Substitutions in a nanobody against a DUF192 domain-containing protein

The target was a DUF192 domain-containing protein, with this sequence: MFRRSVPDGYALVFPFDGADTQWLHMLFVPFAIDALWLVDGEVRKRKRLAPFVGLGRGRADTVVELPAGAADGVSVGDEVRLVE

The starting nanobody was: QVQLVESGGGLVQAGGSLRLSCAASGRISDNYIMGWFRQAPGKEREIVGAIKWSDGTVYYADSVRGRVTISRDYAQNTVYLQMNSLKPEDTAVYYCAAFPAYNSRSGSGAYSEPYWGQGTQVTVSS

In silico complex, binder last:
């Protein structure tokens, strides 16, 4: 797993072998996040996950977790690249 | 691999109580969170509450706070949802789920698909 800071916050990146349905939960997490489900670098889903109760799923070969607000300008269909 | 089976659903009048059980087919690892979820027709699945398997710490959603209790029998690998003061809006299919104790920012690596039970119907009549 590879982590990168973007200008407005930190990203946690979770790569998987191939695209499949990927679940995210916020159980016992006391802050919101912005989540992106990517296939081949393309955003297939973007969702704000609420503290404690947030739940999301989407098809992805990569999931990116960002601080809440950091994905406000990101749309489904956008390409996202992570730089090391 | 763990299988989860819910039981205890049924038809109940408003103001009544039900106790749901979720039996796991094997030992639940201490790094899991067990959750109760519900899904009403035409709505997204939502959390009811959760319990950390390791120490029994619980969380309840605001919509049910004060009306539900989640407990576990560690030795029997079973989680319970006691629901009191039931309302018609509590009508839903109730699901048990097992999630690794990773939060969305844990960085622990593996996101496994959660184990979901088949669900049990709860219907609250007025």
């Amino acid at each position: 797993m590879f982590r990168r800071s973007v200008p407005d916050g930190y990203a946690l990146v979770f790569p998987f072998d191939g695209a499949d349905t990927q679940w995210l939960h916020m159980l016992f997490v006391p802050f919101a996040i912005d989540a992106l489900w990517l296939v081949d670098g393309e955003v297939r889903k973007r969702k704000r996950l609420a503290p404690f109760v947030g739940l999301g799923r989407g098809r992805a070969d990569t999931v990116v977790e960002l601080p809440a607000g950091a994905a406000d300008g990101v749309s489904v269909g956008d390409e996202v690249r992570l730089v090391e | 691999q763990v299988q989860l089976v819910e039981s205890g659903g049924g038809l109940v009048q408003a103001g009544g109580s039900l106790r749901l059980s979720c039996a796991a087919s094997g030992r639940i690892s201490d790094n899991y969170i067990m959750g109760w979820f519900r899904q009403a027709p035409g709505k997204e699945r939502e959390i009811v509450g959760a319990i950390k398997w390791s120490d029994g710490t619980v969380y309840y959603a605001d919509s049910v706070r004060g009306r539900v209790t989640i407990s576990r029998d560690y030795a029997q690998n079973t989680v319970y949802l006691q629901m009191n003061s039931l309302k018609p809006e509590d009508t839903a299919v109730y699901y048990c789920a097992a999630f690794p104790a990773y939060n969305s920012r844990s960085g622990s690596g593996a996101y496994s698909e959660p184990y979901w039970g088949q669900g049990t119907q709860v219907t609250v009549s007025s």

All structures and outcomes here were computed rather than measured, so every statement about binding is a prediction.

The first step, Arg105Asp in the binder's CDR3, was predicted to be neutral. The arginine had only grazed target Leu12, and the aspartate made no lasting contact, so the charge reversal probably had little to disturb. The starting design remained the parent, the best design so far, on which each new step was built.

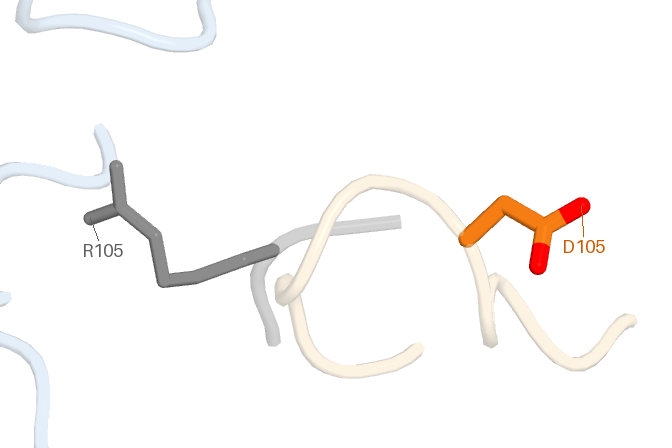
Arg105Asp, with no target residue near enough to draw; close-ups show the old side chain in gray, the new one in orange and any target residues in blue. Only one of the repeated predictions is pictured each time, with dashes for its possible hydrogen bonds; the description keeps to bonds found in a majority of the models.

Phe99Tyr + Arg105His, both in CDR3, gave a predicted loss and was discarded. Phe99 had rested against target His25, Leu27 and Leu55, but the variant could not be placed reliably. An added hydroxyl may be unwelcome beside those leucines, although the two substitutions were not separated.

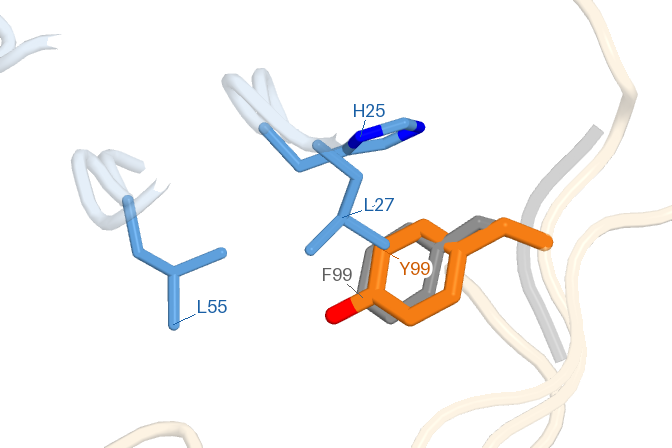
Phe99Tyr with target His25, Leu27 and Leu55.

Lys52Phe + Ser106Arg was predicted to be deleterious. In the parent, Lys52 of CDR2 lay against target Phe28, while Ser106 of CDR3 had no stable partner. Pairing two phenylalanines might look attractive, but the model gave no trustworthy arrangement from which to assign blame.

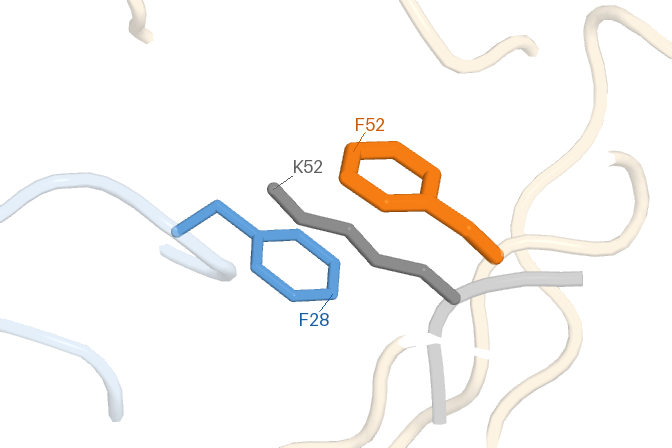
Lys52Phe with target Phe28.

Tyr59His in CDR2 left predicted binding about unchanged and was not kept. The tyrosine touched target Phe28, Phe52 and Val53, and the smaller histidine retained both phenylalanines but lost Val53. Either ring apparently served against this aromatic patch.

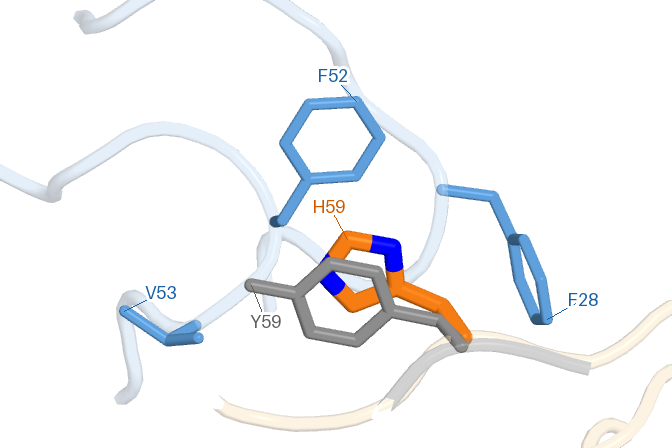
Tyr59His with target Phe28, Phe52 and Val53.

For Gly107Leu in CDR3, the prediction was neutral. Where glycine had made no steady contact, leucine nestled against target Leu12, Phe31, Ile33 and Glu65, with a backbone hydrogen bond to Glu65. The binder also shifted on the target. The contacts do not explain why these additions brought no benefit.

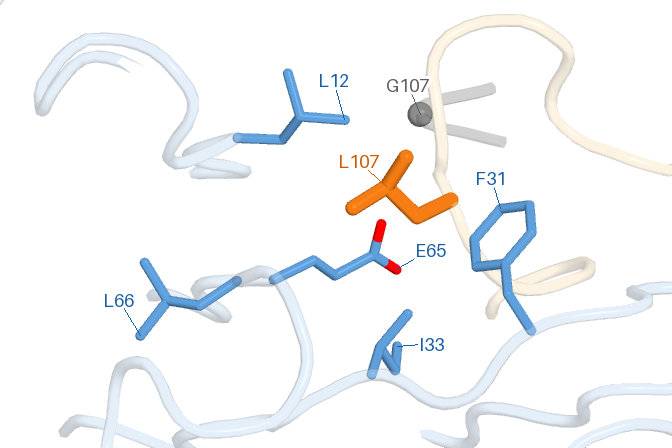
Gly107Leu with target Leu12, Phe31, Ile33 and Glu65, the old binder overlaid on the new pose.

Lys52Asp produced a predicted loss, and the variant's position on the target was uncertain. Lysine's long hydrocarbon stem can lie along a ring such as target Phe28, whereas a short, negatively charged aspartate is probably a poor replacement in that role.

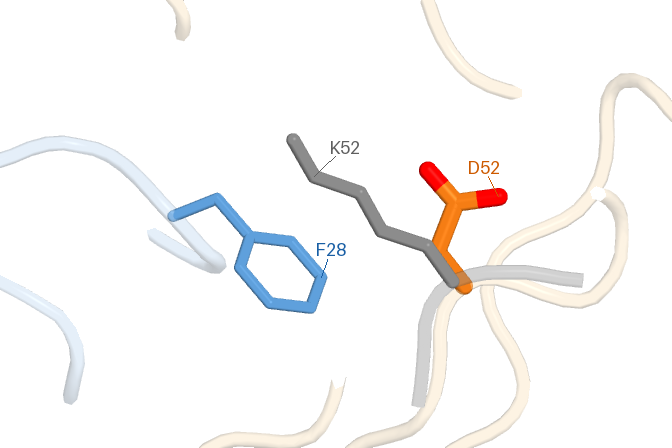
Lys52Asp with target Phe28.

Arg105Asn made no appreciable predicted difference. The faint contact with target Leu12 disappeared, as did the contact between binder Ala50 and target Leu27. As with aspartate, the result suggested that this parent depended little on Arg105.

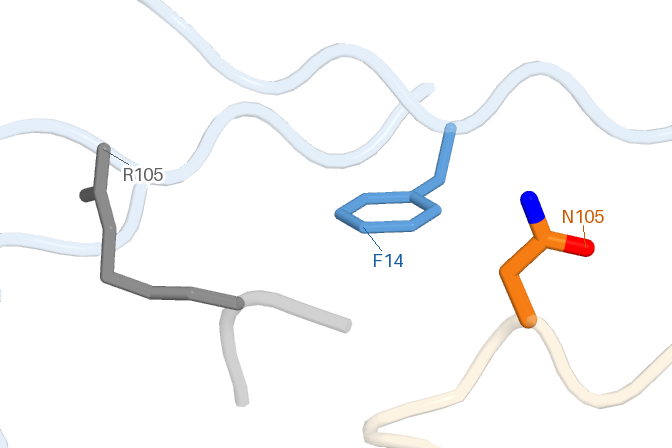
Arg105Asn with target Phe14, the old binder overlaid on the new pose.

Asn103Gly + Arg105Asp in CDR3 was predicted to be neutral. Position 103 had no steady partner before or after, and position 105 traded a glancing contact with target Leu12 for one with Phe31. The binder moved, bringing its Ala110 against target Phe14 and Val63 and giving its Tyr111 a main-chain hydrogen bond with target Trp23. Even so, the starting design stayed the parent.

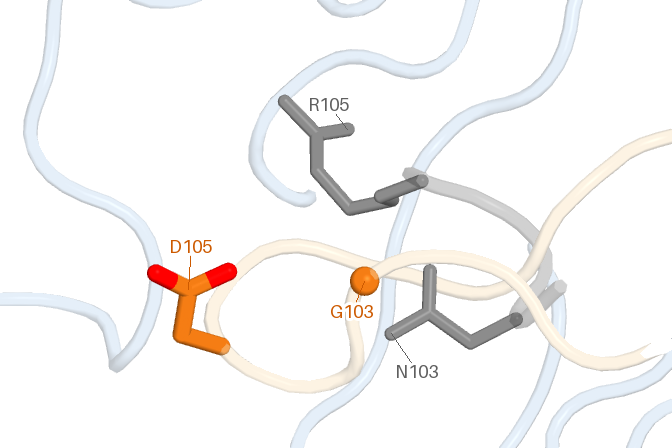
Asn103Gly + Arg105Asp, the old binder overlaid on the new pose, with no target residue near enough to draw.

Gly109Ala + Tyr111His in CDR3 brought a predicted gain and became the parent. Unlike the glycine, Ala109 touched target Leu24 and hydrogen-bonded through its backbone to target Glu65. His111 kept the tyrosine's contacts with target Phe14 and Leu24, reached Val63 and also hydrogen-bonded to Glu65. Satisfying this carboxylate while covering its hydrophobic neighbors plausibly helped, but the binder also shifted, and neither substitution was tested alone.

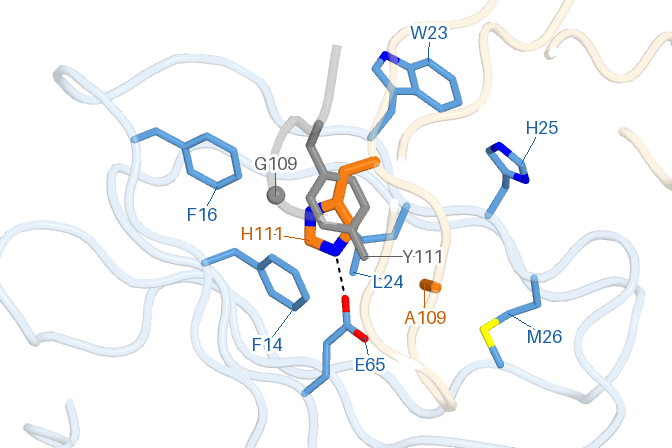
Gly109Ala + Tyr111His with target residues including Phe14, Leu24 and Glu65.

Ala50Trp + His111Trp caused a large predicted loss, leaving no dependable model of the complex. Ala50 in CDR2 had sat against target Leu27 and Phe28, and His111 against target Phe14, Leu24 and Val63. Tryptophan could have crowded either site or broken the histidine's bond to target Glu65.

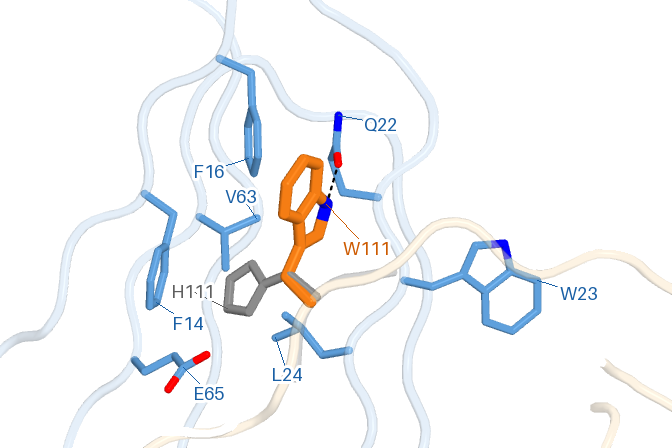
His111Trp with target residues including Phe14, Leu24, Val63 and Glu65.

Phe99Leu was predicted to be deleterious. Leucine still met target His25 and Leu27 but no longer reached Leu55. Together with the earlier tyrosine-containing variant, this suggested that the site favors both the reach and the nonpolar ring of phenylalanine.

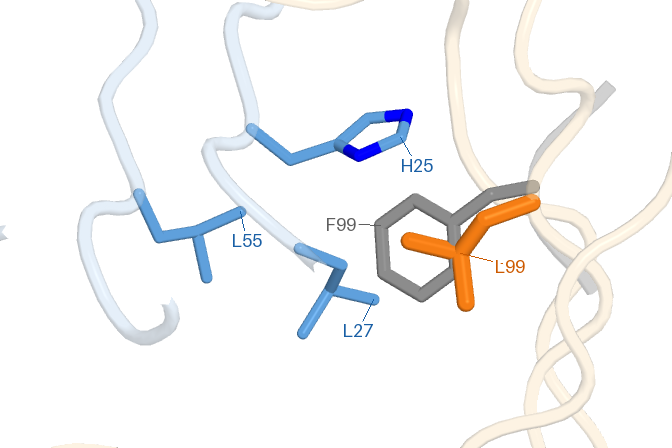
Phe99Leu with target His25, Leu27 and Leu55.

Ser112Gly in CDR3 yielded a predicted gain and was carried forward. Both residues formed the same main-chain hydrogen bond with target Trp23, and binder Phe37 lost its contact with target Leu55, so the contacts do not account for the improvement. Glycine may have let the loop pair more comfortably with the target strand.

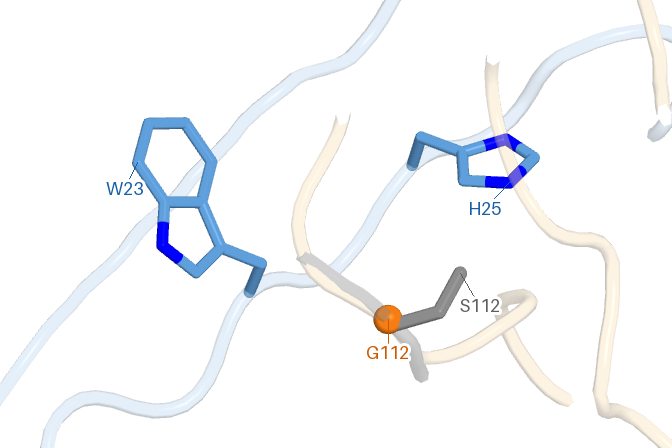
Ser112Gly with target Trp23 and His25.

With Ile33Trp + Ala109Arg came a large predicted loss, and the binder could not be positioned with confidence. Binder Ile33, in CDR1, had leaned on target Leu27 and Phe28, while Ala109 sat by target Leu24 and Glu65. Arginine could in principle pair with that glutamate, but one or both replacements were probably too bulky.

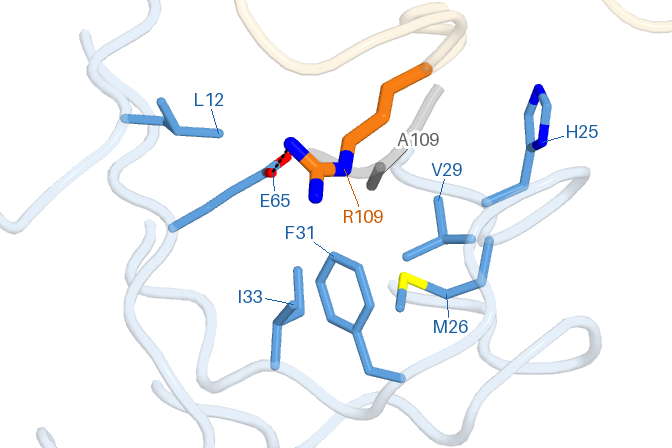
Ala109Arg with target residues including Leu12, Met26, Phe31 and Glu65.

Thr57Tyr + Pro114Ile was predicted to be strongly deleterious. Thr57 in CDR2 had only brushed target Phe28, whereas Pro114 in CDR3 lay against target Trp23. Proline suits aromatic faces and restrains a loop, so its removal is a plausible cause. Without a reliable structure or single substitutions, that remained a guess.

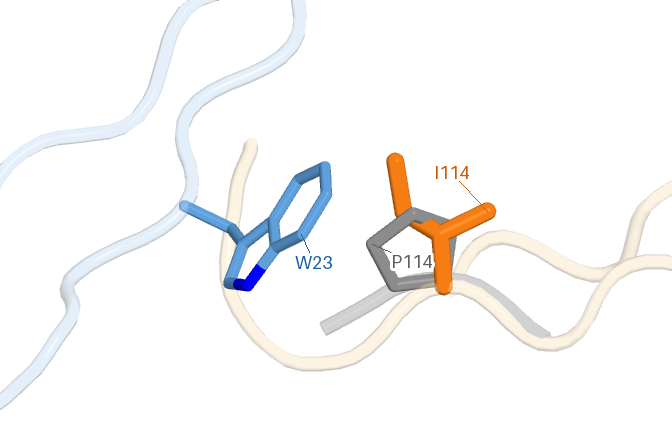
Pro114Ile with target Trp23, the variant overlaid on the earlier design's pose.

Ser108Gly in CDR3 came out neutral in the prediction and was not adopted. Serine lightly touched target Leu12, Phe14, Val29 and Glu65, and glycine made equally slight contacts, with Phe31 replacing Phe14. The serine side chain seemed to contribute little.

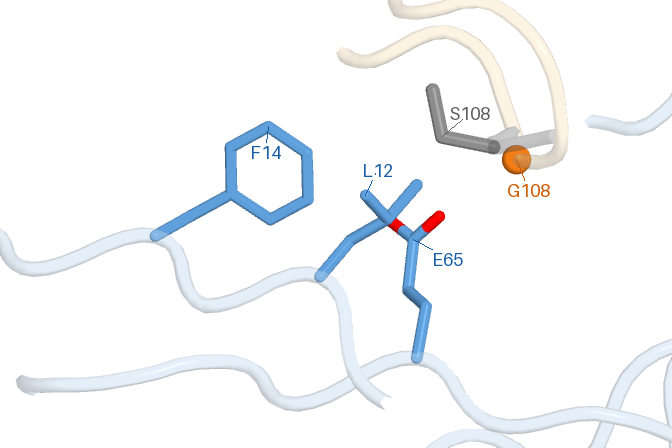
Ser108Gly with target Leu12, Phe14 and Glu65.

Ala110Gly in CDR3 was predicted to be beneficial, making it the new parent. The main-chain hydrogen bond with target His25 survived, while alanine's packing against that residue was lost. Again the contacts offered no explanation, though backbone freedom may matter more than a side chain where the loop meets the strand.

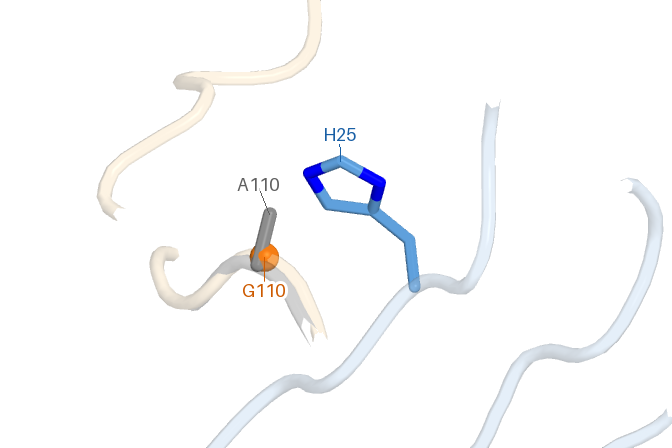
Ala110Gly with target His25.

Tyr102Arg in CDR3 had essentially no predicted effect, and the parent was retained. Neither residue held a steady contact with the target, which probably explains why such different side chains were interchangeable.

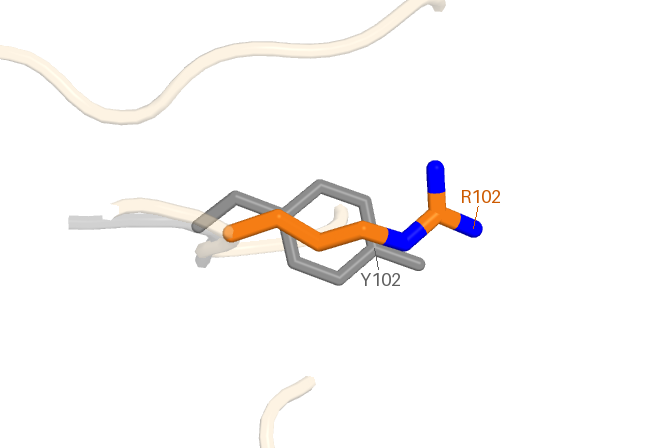
Tyr102Arg, with no target residue near enough to draw.

The best design overall carried Gly109Ala + Ala110Gly + Tyr111His + Ser112Gly. It showed a large predicted gain over the start, with an interface modeled at moderate confidence.

Its sequence was: QVQLVESGGGLVQAGGSLRLSCAASGRISDNYIMGWFRQAPGKEREIVGAIKWSDGTVYYADSVRGRVTISRDYAQNTVYLQMNSLKPEDTAVYYCAAFPAYNSRSGSAGHGEPYWGQGTQVTVSS

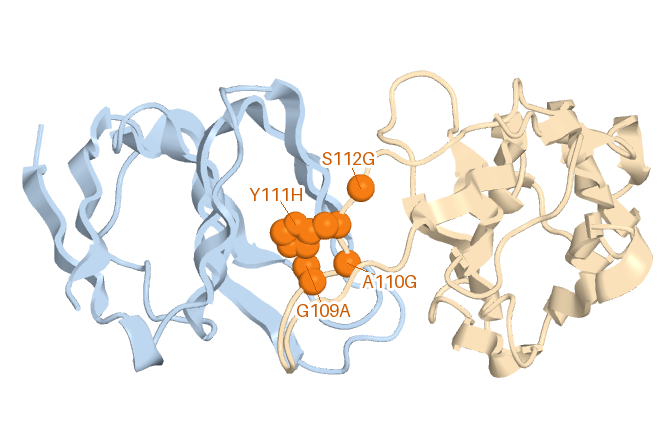
The final complex, with the target in pale blue, the binder in pale orange and side chains that differ from the start as orange spheres.

For this target, the predictions favored a compact CDR3 segment running along the strand from target Trp23 to His25. Glycines at binder positions 110 and 112 made the main-chain hydrogen bonds, and each was beneficial as a single substitution. Ala109 and His111, supported only as a pair, together covered target Leu24 and Phe14 and bonded to Glu65. Nearby, the binder's Pro100 backbone bonded to target His25, and its Glu113 and Pro114 lay against target Trp23.

The predictions also favored preserving the hydrophobic contacts: phenylalanine at binder position 99 spanning target His25, Leu27 and Leu55, a ring at 59 against target Phe28 and Phe52, and the binder's modestly sized Ile33 and Ala50 and long Lys52 around target Phe28. Binder positions 102, 103, 105, 107 and 108 tolerated change, although Arg105 was tested only before it settled against target Leu12 and the Val13 backbone. The predictions argued against leucine at 99, aspartate at 52 and, most strongly, the paired substitutions that put larger side chains at 50 and 111, 33 and 109, or 57 and 114.